# Design review: a nanobody against a bacterial KTSC domain-containing protein

The nanobody covers a surface built around the last β-strand of a bacterial KTSC domain-containing protein. An acidic loop leads into this strand, charged and hydrophobic side chains alternate along it, and a short basic tail follows. All structures and binding effects described here come from computation, and none has been measured.

Target sequence: MIKRKQIESSILNSIGYDSESEILEIELKKPKQVRQYYNFSKDTWKEFEDTDSKGLYFLKYIKDQYDELRFAKR

Starting nanobody: DVQLVESGGGLVQPGGSLRLSCVASGFTFSNYKMGWVRQAPGKGLEWVSEISDEGTIYYADSVKGRFAISRDNAKNTLYLQMNRLKPEDTAVYYCARGERGIPRTYYAGQGTQVTVSS

Folding the sequences together gives this model.
């Protein structure tokens, strides 16, 4: 189970990362949905975690760029 | 509401068999590519098997010859027959619907745990 941190973003509610499995987990606001992105490197996570706008980073560099699961409920 | 409900997981000894089921609702099941993905403890996602809306089947090399995917469109149900199970098959198995127009993106159920241990 990946622990998420709430963030300030117009499109993202929370983000979390598990370095052992290399899984990024994101909770979107619209739709309200949890998504997991796979083979997400620790270096990319550090860059994402450090960026000023998580929402813009997600749209530009993460969305549709990775193997992805979308969950009905989480 | 789109739902995918997996069942059939459990604890089994090496060499044993299990049959996973996934009942789908909230969408036209026959129009979608469906598959099984798994996640072992501390590991990333592994694609296991996939069956297209037209019936074309793919398997990962690690399961080929041991696992058999099938679908029953009349029952909105996806199956995975797992034979000659190994400890390495231990994982949470997710029923996955391929998203149209978006490669490598799947809509997933809650998962069912498969544990292979003596």
């Amino acid at each position: 189970m990946i622990k998420r941190k709430q963030i300030e973003s117009s499109i993202l509610n929370s983000i979390g990362y598990d370095s052992e499995s290399e899984i990024l987990e994101i909770e979107l606001k619209k739709p309200k949905q949890v998504r997991q992105y796979y083979n997400f490197s620790k270096d990319t996570w550090k860059e994402f975690e450090d960026t000023d706008s998580k929402g813009l980073y997600f749209l530009k560099y993460i969305k549709d760029q990775y193997d992805e699961l979308r969950f009905a409920k989480r | 509401d789109v739902q995918l409900v997996e069942s059939g997981g459990g604890l089994v000894q090496p060499g044993g068999s299990l049959r996973l089921s996934c009942v789908a609702s909230g969408f036209t099941f026959s129009n979608y590519k469906m598959g099984w993905v798994r996640q072992a403890p501390g590991k990333g996602l592994e694609w296991v098997s996939e069956i297209s809306d037209e019936g074309t089947i793919y398997y990962a090399d690690s399961v080929k010859g041991r696992f058999a995917i099938s679908r029953d469109n009349a029952k909105n149900t996806l199956y995975l027959q797992m034979n000659r199970l190994k400890p390495e098959d231990t994982a949470v198995y997710y029923c996955a619907r391929g998203e149209r127009g978006i490669p490598r993106t799947y809509y997933a159920g809650q998962g069912t745990q498969v544990t292979v241990s003596s």

Residues are numbered sequentially along each chain, not by an antibody scheme. In the starting model, binder residues R104, Y106 and A108, in and just after the CDR3 loop, form backbone hydrogen bonds with the target strand at E68 and R70. From the nanobody framework, V37 and L45 rest against target L69, and Y94 against target F71.

Each mutant is compared with the parent sequence, the best design at that point, and replaces it only by ranking higher.

## CDR3 along the target strand

T105D ranks lower than the parent sequence. The binder's threonine hydrogen-bonds to target E68 and lies against both E68 and R70. The mutant has no reliable modelled pose, so its contacts are unknown, but a carboxylate would plausibly be repelled by E68 and could not replace the hydroxyl as a hydrogen-bond donor.

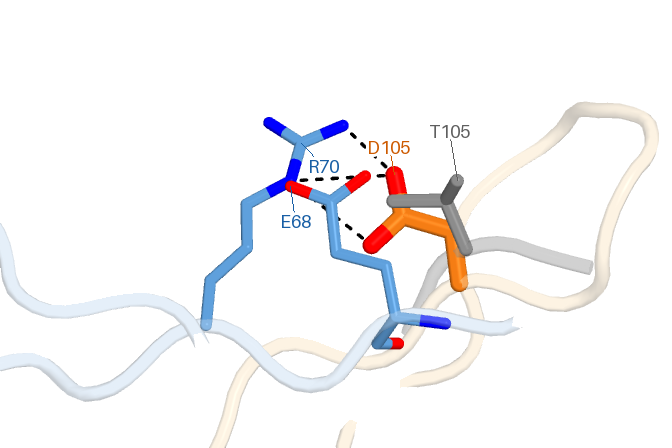
T105D beside target E68 and R70, with the old side chain in gray, the new one in orange and target residues in blue. Each close-up shows one of several predicted models, with close polar atoms joined by dashes; the text goes by what most predictions agree on, which may be fewer bonds.

T105W is predicted to destabilize the complex greatly. No dependable binding arrangement emerges for this mutant. The likely difficulty is that a bulky indole cannot reproduce the fit of a small hydroxyl-bearing residue against target E68 and R70.

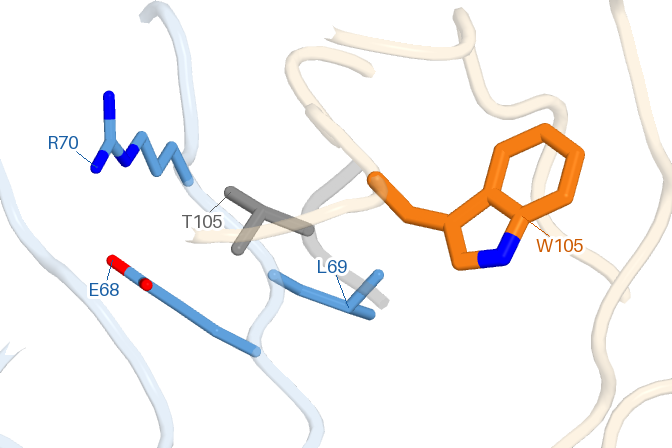
T105W laid onto the parent's pose, with target E68, L69 and R70.

Y107G underperforms by a wide margin in silico. The binder's tyrosine lies against target R70 and A72, whereas the glycine mutant cannot be placed with confidence. Removing the side chain probably forfeits that packing, and may also loosen the backbone next to the target strand.

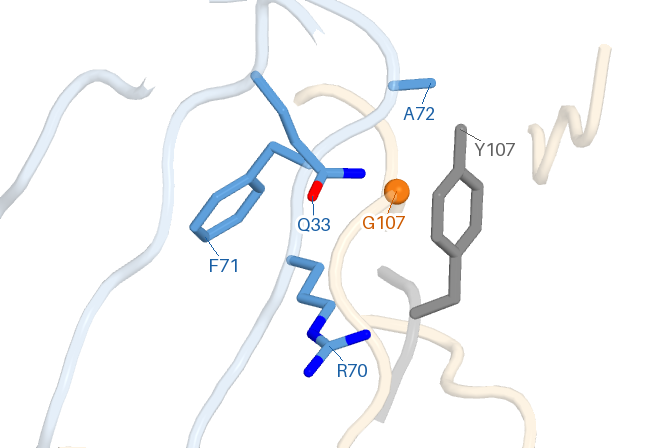
Y107G superimposed on the parent's pose, with target Q33, R70, F71 and A72.

Y107P ranks far lower, and its position on the target is also uncertain. Proline lacks the reach that lets tyrosine cover target R70 and A72. Its ring also restricts the backbone, which could disturb the strand pairing of binder Y106 and A108 on either side.

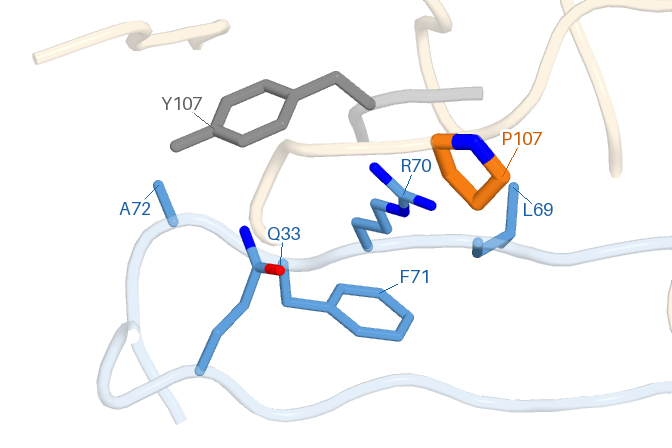
Y107P laid onto the parent's pose, with target Q33, L69, R70, F71 and A72.

Y106W is predicted to stabilize the complex and is carried forward. Tryptophan keeps the tyrosine's backbone hydrogen bonds to target E68 and R70 and adds packing against L69. Because side chains alternate along a strand, L69 points away from its charged neighbours, into a hydrophobic patch that the binder framework already touches. The larger ring probably helps by covering more of this leucine.

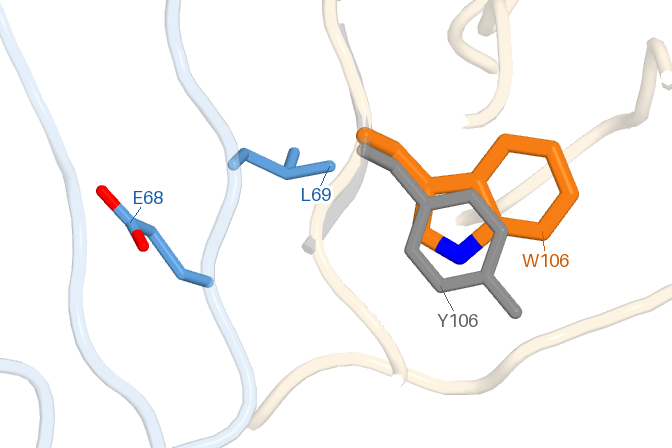
Y106W with target E68 and L69.

## CDR3 near the acidic loop and E68

I102P, made in the parent sequence that now carries W106, ranks lower. The binder's isoleucine only grazes target D64 and R70, and proline makes no lasting contact. Binder P103 gains packing against target D64, Q65 and Y66, but hydrogen bonds are lost from binder T105 to target E68 and from binder Q110 to the backbone of target K73. Proline seems to shift the loop at a cost elsewhere in the interface.

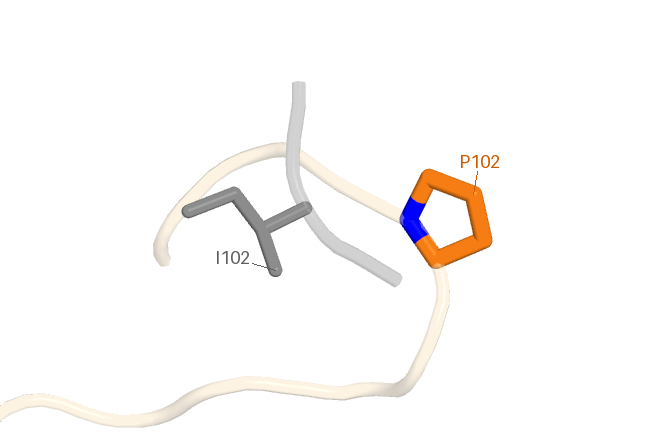
I102P, with the parent binder laid onto the mutant's pose and no target residue near enough to draw.

With T105F, the predicted destabilization is large. The model yields no trustworthy pose to compare with threonine's contacts at target E68 and R70. Like tryptophan, phenylalanine adds a ring and removes the hydroxyl, so both crowding and the lost hydrogen bond may contribute.

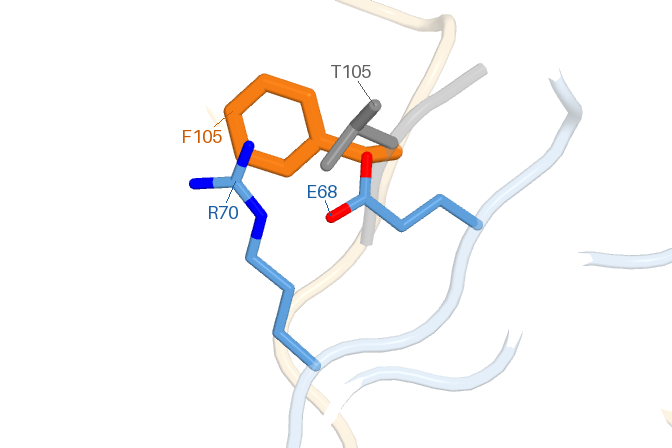
T105F with target E68 and R70.

T105R underperforms the parent sequence in silico. In place of threonine's hydrogen bond, arginine forms salt bridges with target D64 and E68, but it also brings positive charge close to target R70. Binder W47 and P103 gain packing, while binder V37 loses target L69 and binder Y107 loses target F71. Repulsion and the altered fit may together outweigh the salt bridges.

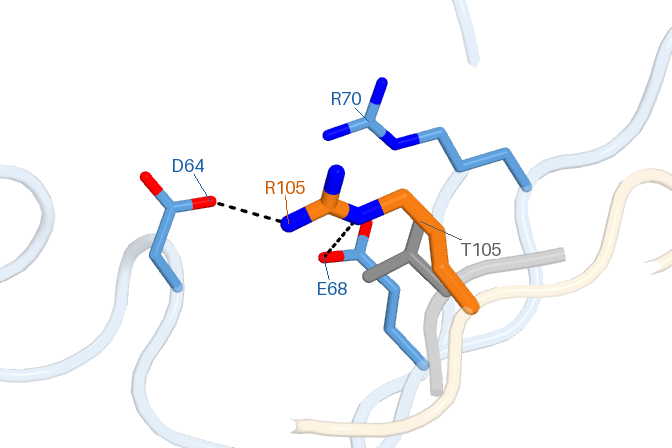
T105R with target D64, E68 and R70.

R104P is predicted to destabilize the complex. In this parent, the binder's arginine rests on target D67 and makes a backbone hydrogen bond with E68. Proline, which has no amide hydrogen to donate, keeps neither contact. Binder T105 and W106 also lose their hydrogen bonds to E68, suggesting that this end of the strand pairing frays, although binder P103 gains contact with target D64.

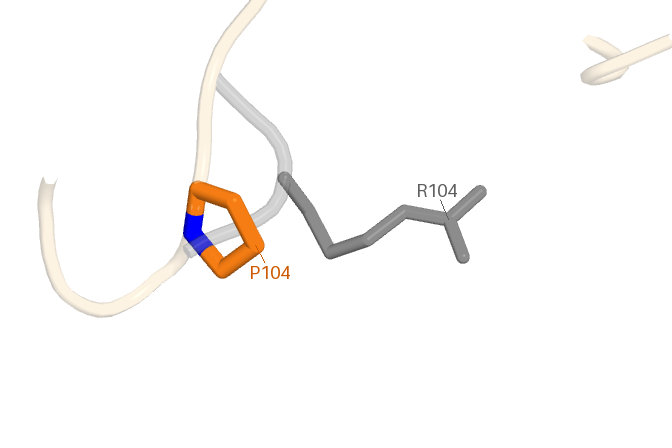
R104P, with the parent binder laid onto the mutant's pose and no target residue in drawing range.

## The surface over R70 and A72

Y107K ranks lower than the parent sequence. Here the binder's tyrosine lies against target R70, F71 and A72, whereas lysine only brushes Q33, R70 and A72. The hydrogen bond from binder Q110 to the backbone of target K73 also disappears. Lysine's positive charge may keep it from settling against R70.

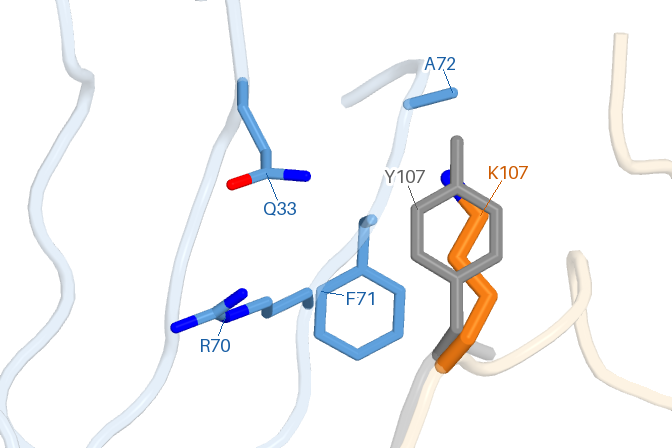
Y107K with target Q33, R70, F71 and A72.

Y107P, now in the W106 background, underperforms severely in silico. Tyrosine's packing on target R70, F71 and A72 gives way to a complex that cannot be modelled reliably. The neighbouring tryptophan evidently does not make up for a proline in this segment.

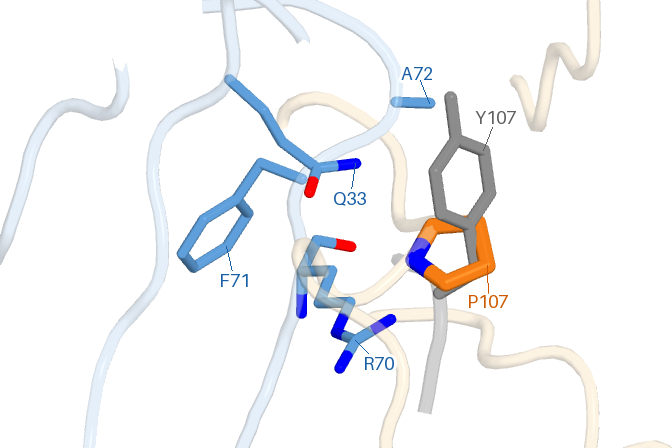
Y107P laid onto the pose of the W106 parent, with target Q33, R70, F71 and A72.

Y107M ranks far higher, and the parent sequence becomes Y106W + Y107M. Methionine keeps the packing against target R70 and A72 but gives up F71, while binder Y94 gains contact with target L69. These modest changes do not fully explain so large an effect. One reading is that a flexible, uncharged chain fits along R70 better than a rigid ring, with the reach that glycine and proline lack and without lysine's charge.

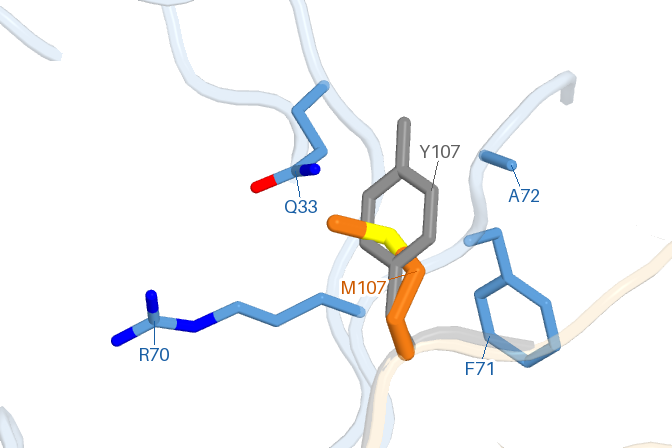
Y107M with target Q33, R70, F71 and A72.

## The charged patch from D64 to R70

I102Q outperforms the parent sequence in silico and is kept alongside W106 and M107. Where the binder's isoleucine makes only glancing contact with target D64 and R70, glutamine hydrogen-bonds to R70. An amide oxygen is a good acceptor for arginine, and this polar contact is the likely source of the gain.

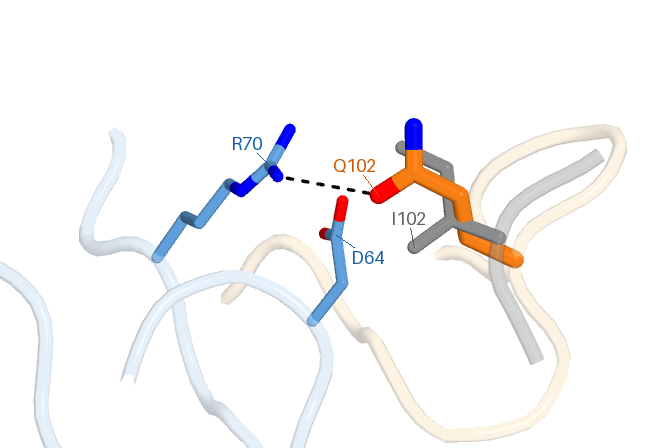
I102Q with target D64 and R70.

R104W is predicted to destabilize the complex strongly. In the current parent, binder R104 forms a salt bridge with target D67, hydrogen-bonds to the backbone of Q65 and lies against Y66 and D67. Tryptophan retains only the D67 packing and the backbone hydrogen bond to E68. The acidic loop therefore appears to favor arginine's charge and hydrogen-bond donors over aromatic bulk.

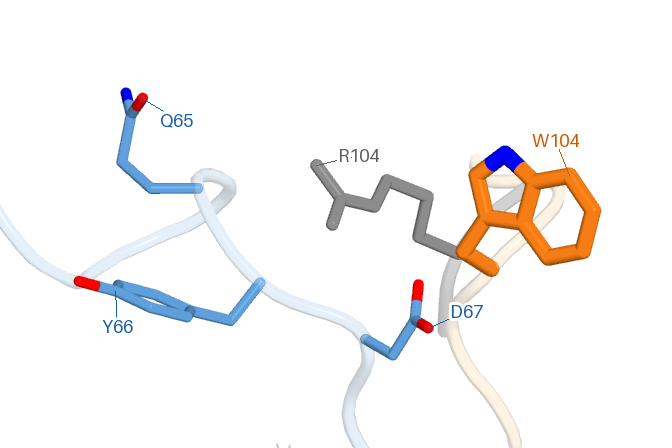
R104W with target Q65, Y66 and D67.

T105R, repeated with Q102 and M107 present, ranks far lower. Arginine again trades threonine's hydrogen bond for salt bridges with target D64 and E68, and again sits near the positive R70. This time the hydrogen bond from binder Q102 to R70 is lost as well, which may explain why the penalty is larger in this background.

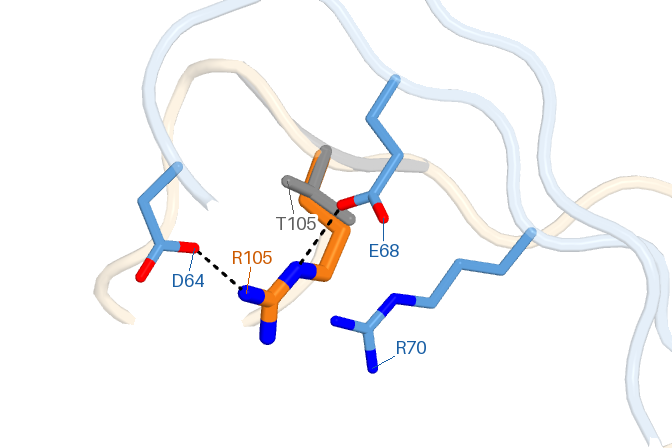
T105R in the Q102 background, with target D64, E68 and R70.

Q102E ranks about level with the parent sequence, so glutamine stays. Glutamate turns the hydrogen bond with target R70 into a salt bridge, but places negative charge near target D64. The attraction and repulsion plausibly cancel.

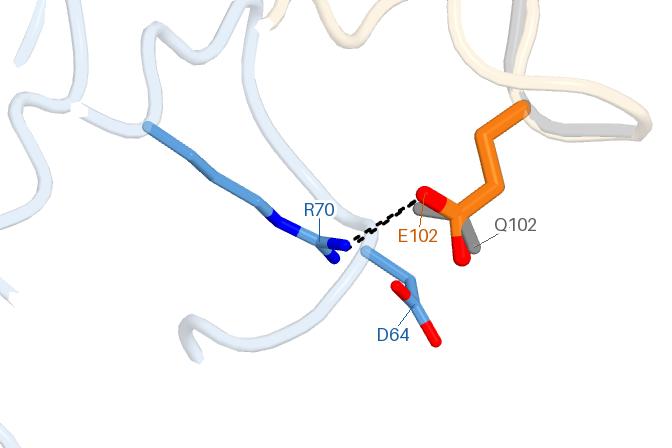
Q102E with target D64 and R70.

## Binder loops at and beyond the rim

T56I leaves the predicted stability of the complex essentially unchanged and is not kept. This binder position lies in CDR2, where neither threonine nor isoleucine makes a persistent contact with the target.

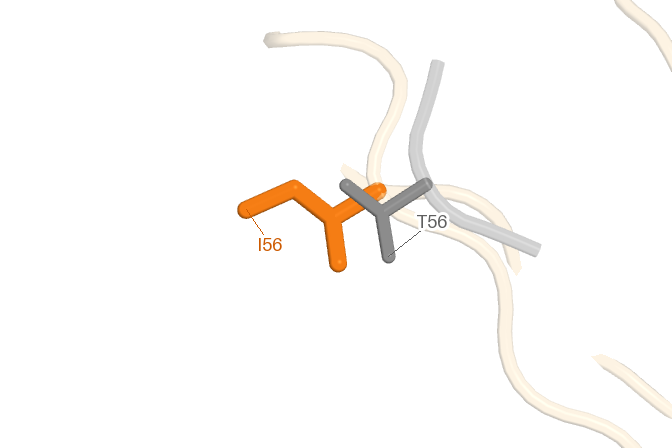
T56I, with no target residue close enough to draw.

Q102P underperforms heavily in silico. Glutamine's hydrogen bond to target R70 is lost, and proline only skims D64. Binder P103 gains packing on target Q65 and Y66, and binder R104 gains a backbone hydrogen bond to D67. However, R104 loses its salt bridge with D67, its packing on Y66 and its hydrogen bond to the Q65 backbone. As with I102P, proline appears to rearrange the loop at the expense of its neighbours' contacts.

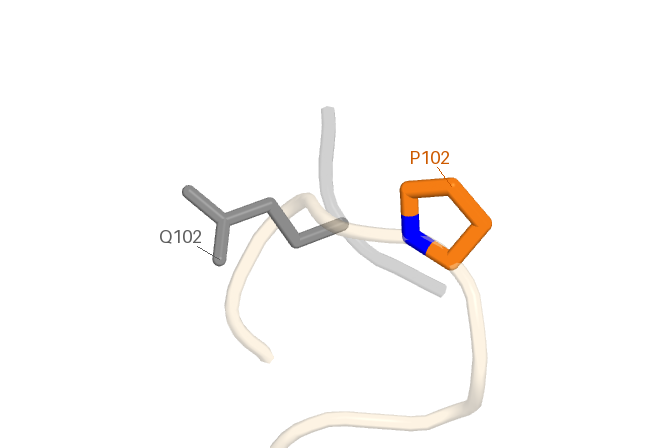
Q102P, with the parent binder laid onto the mutant's pose and no target residue near enough to draw.

## The interface as a whole

The best design is I102Q + Y106W + Y107M, which ranks far higher than the starting nanobody.

Its sequence: DVQLVESGGGLVQPGGSLRLSCVASGFTFSNYKMGWVRQAPGKGLEWVSEISDEGTIYYADSVKGRFAISRDNAKNTLYLQMNRLKPEDTAVYYCARGERGQPRTWMAGQGTQVTVSS

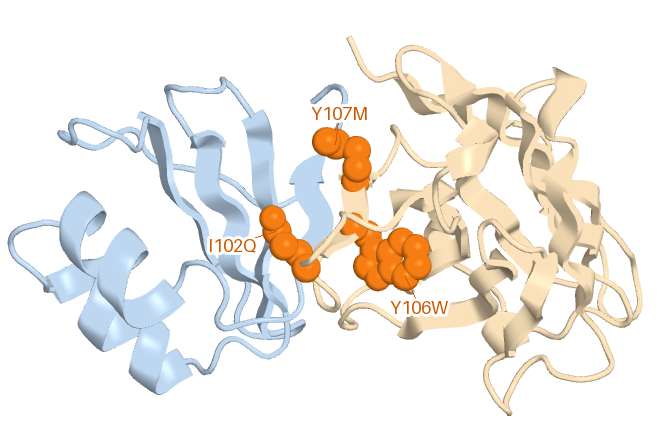
The final complex, with the target in pale blue, the binder in pale orange and the side chains changed by I102Q + Y106W + Y107M as orange spheres.

The predictions favor a binder that pairs its backbone with target E68, R70 and A72, here through positions 104, 106 and 108. On the hydrophobic side of that strand, binder V37, L45, Y94, W106 and A108 together cover target L69 and F71. Tryptophan is preferred to tyrosine at 106, while the other residues in this group are untested by substitution.

On the charged side, the models favor arginine at binder position 104 for target D67 and its loop, and the small, hydrogen-bonding threonine at 105 for E68. Target R70 is best served by a flexible, uncharged methionine at 107 and a hydrogen-bond acceptor at 102, where glutamine and glutamate do about equally well.

The predictions argue against proline at binder positions 102, 104 and 107, glycine or lysine at 107, tryptophan at 104, and aromatic or charged residues at 105. Because target D64, E68 and R70 lie close together, a charge added to pair with one can end up beside another of its own sign. A new salt bridge in this patch is therefore not enough reason to expect tighter binding.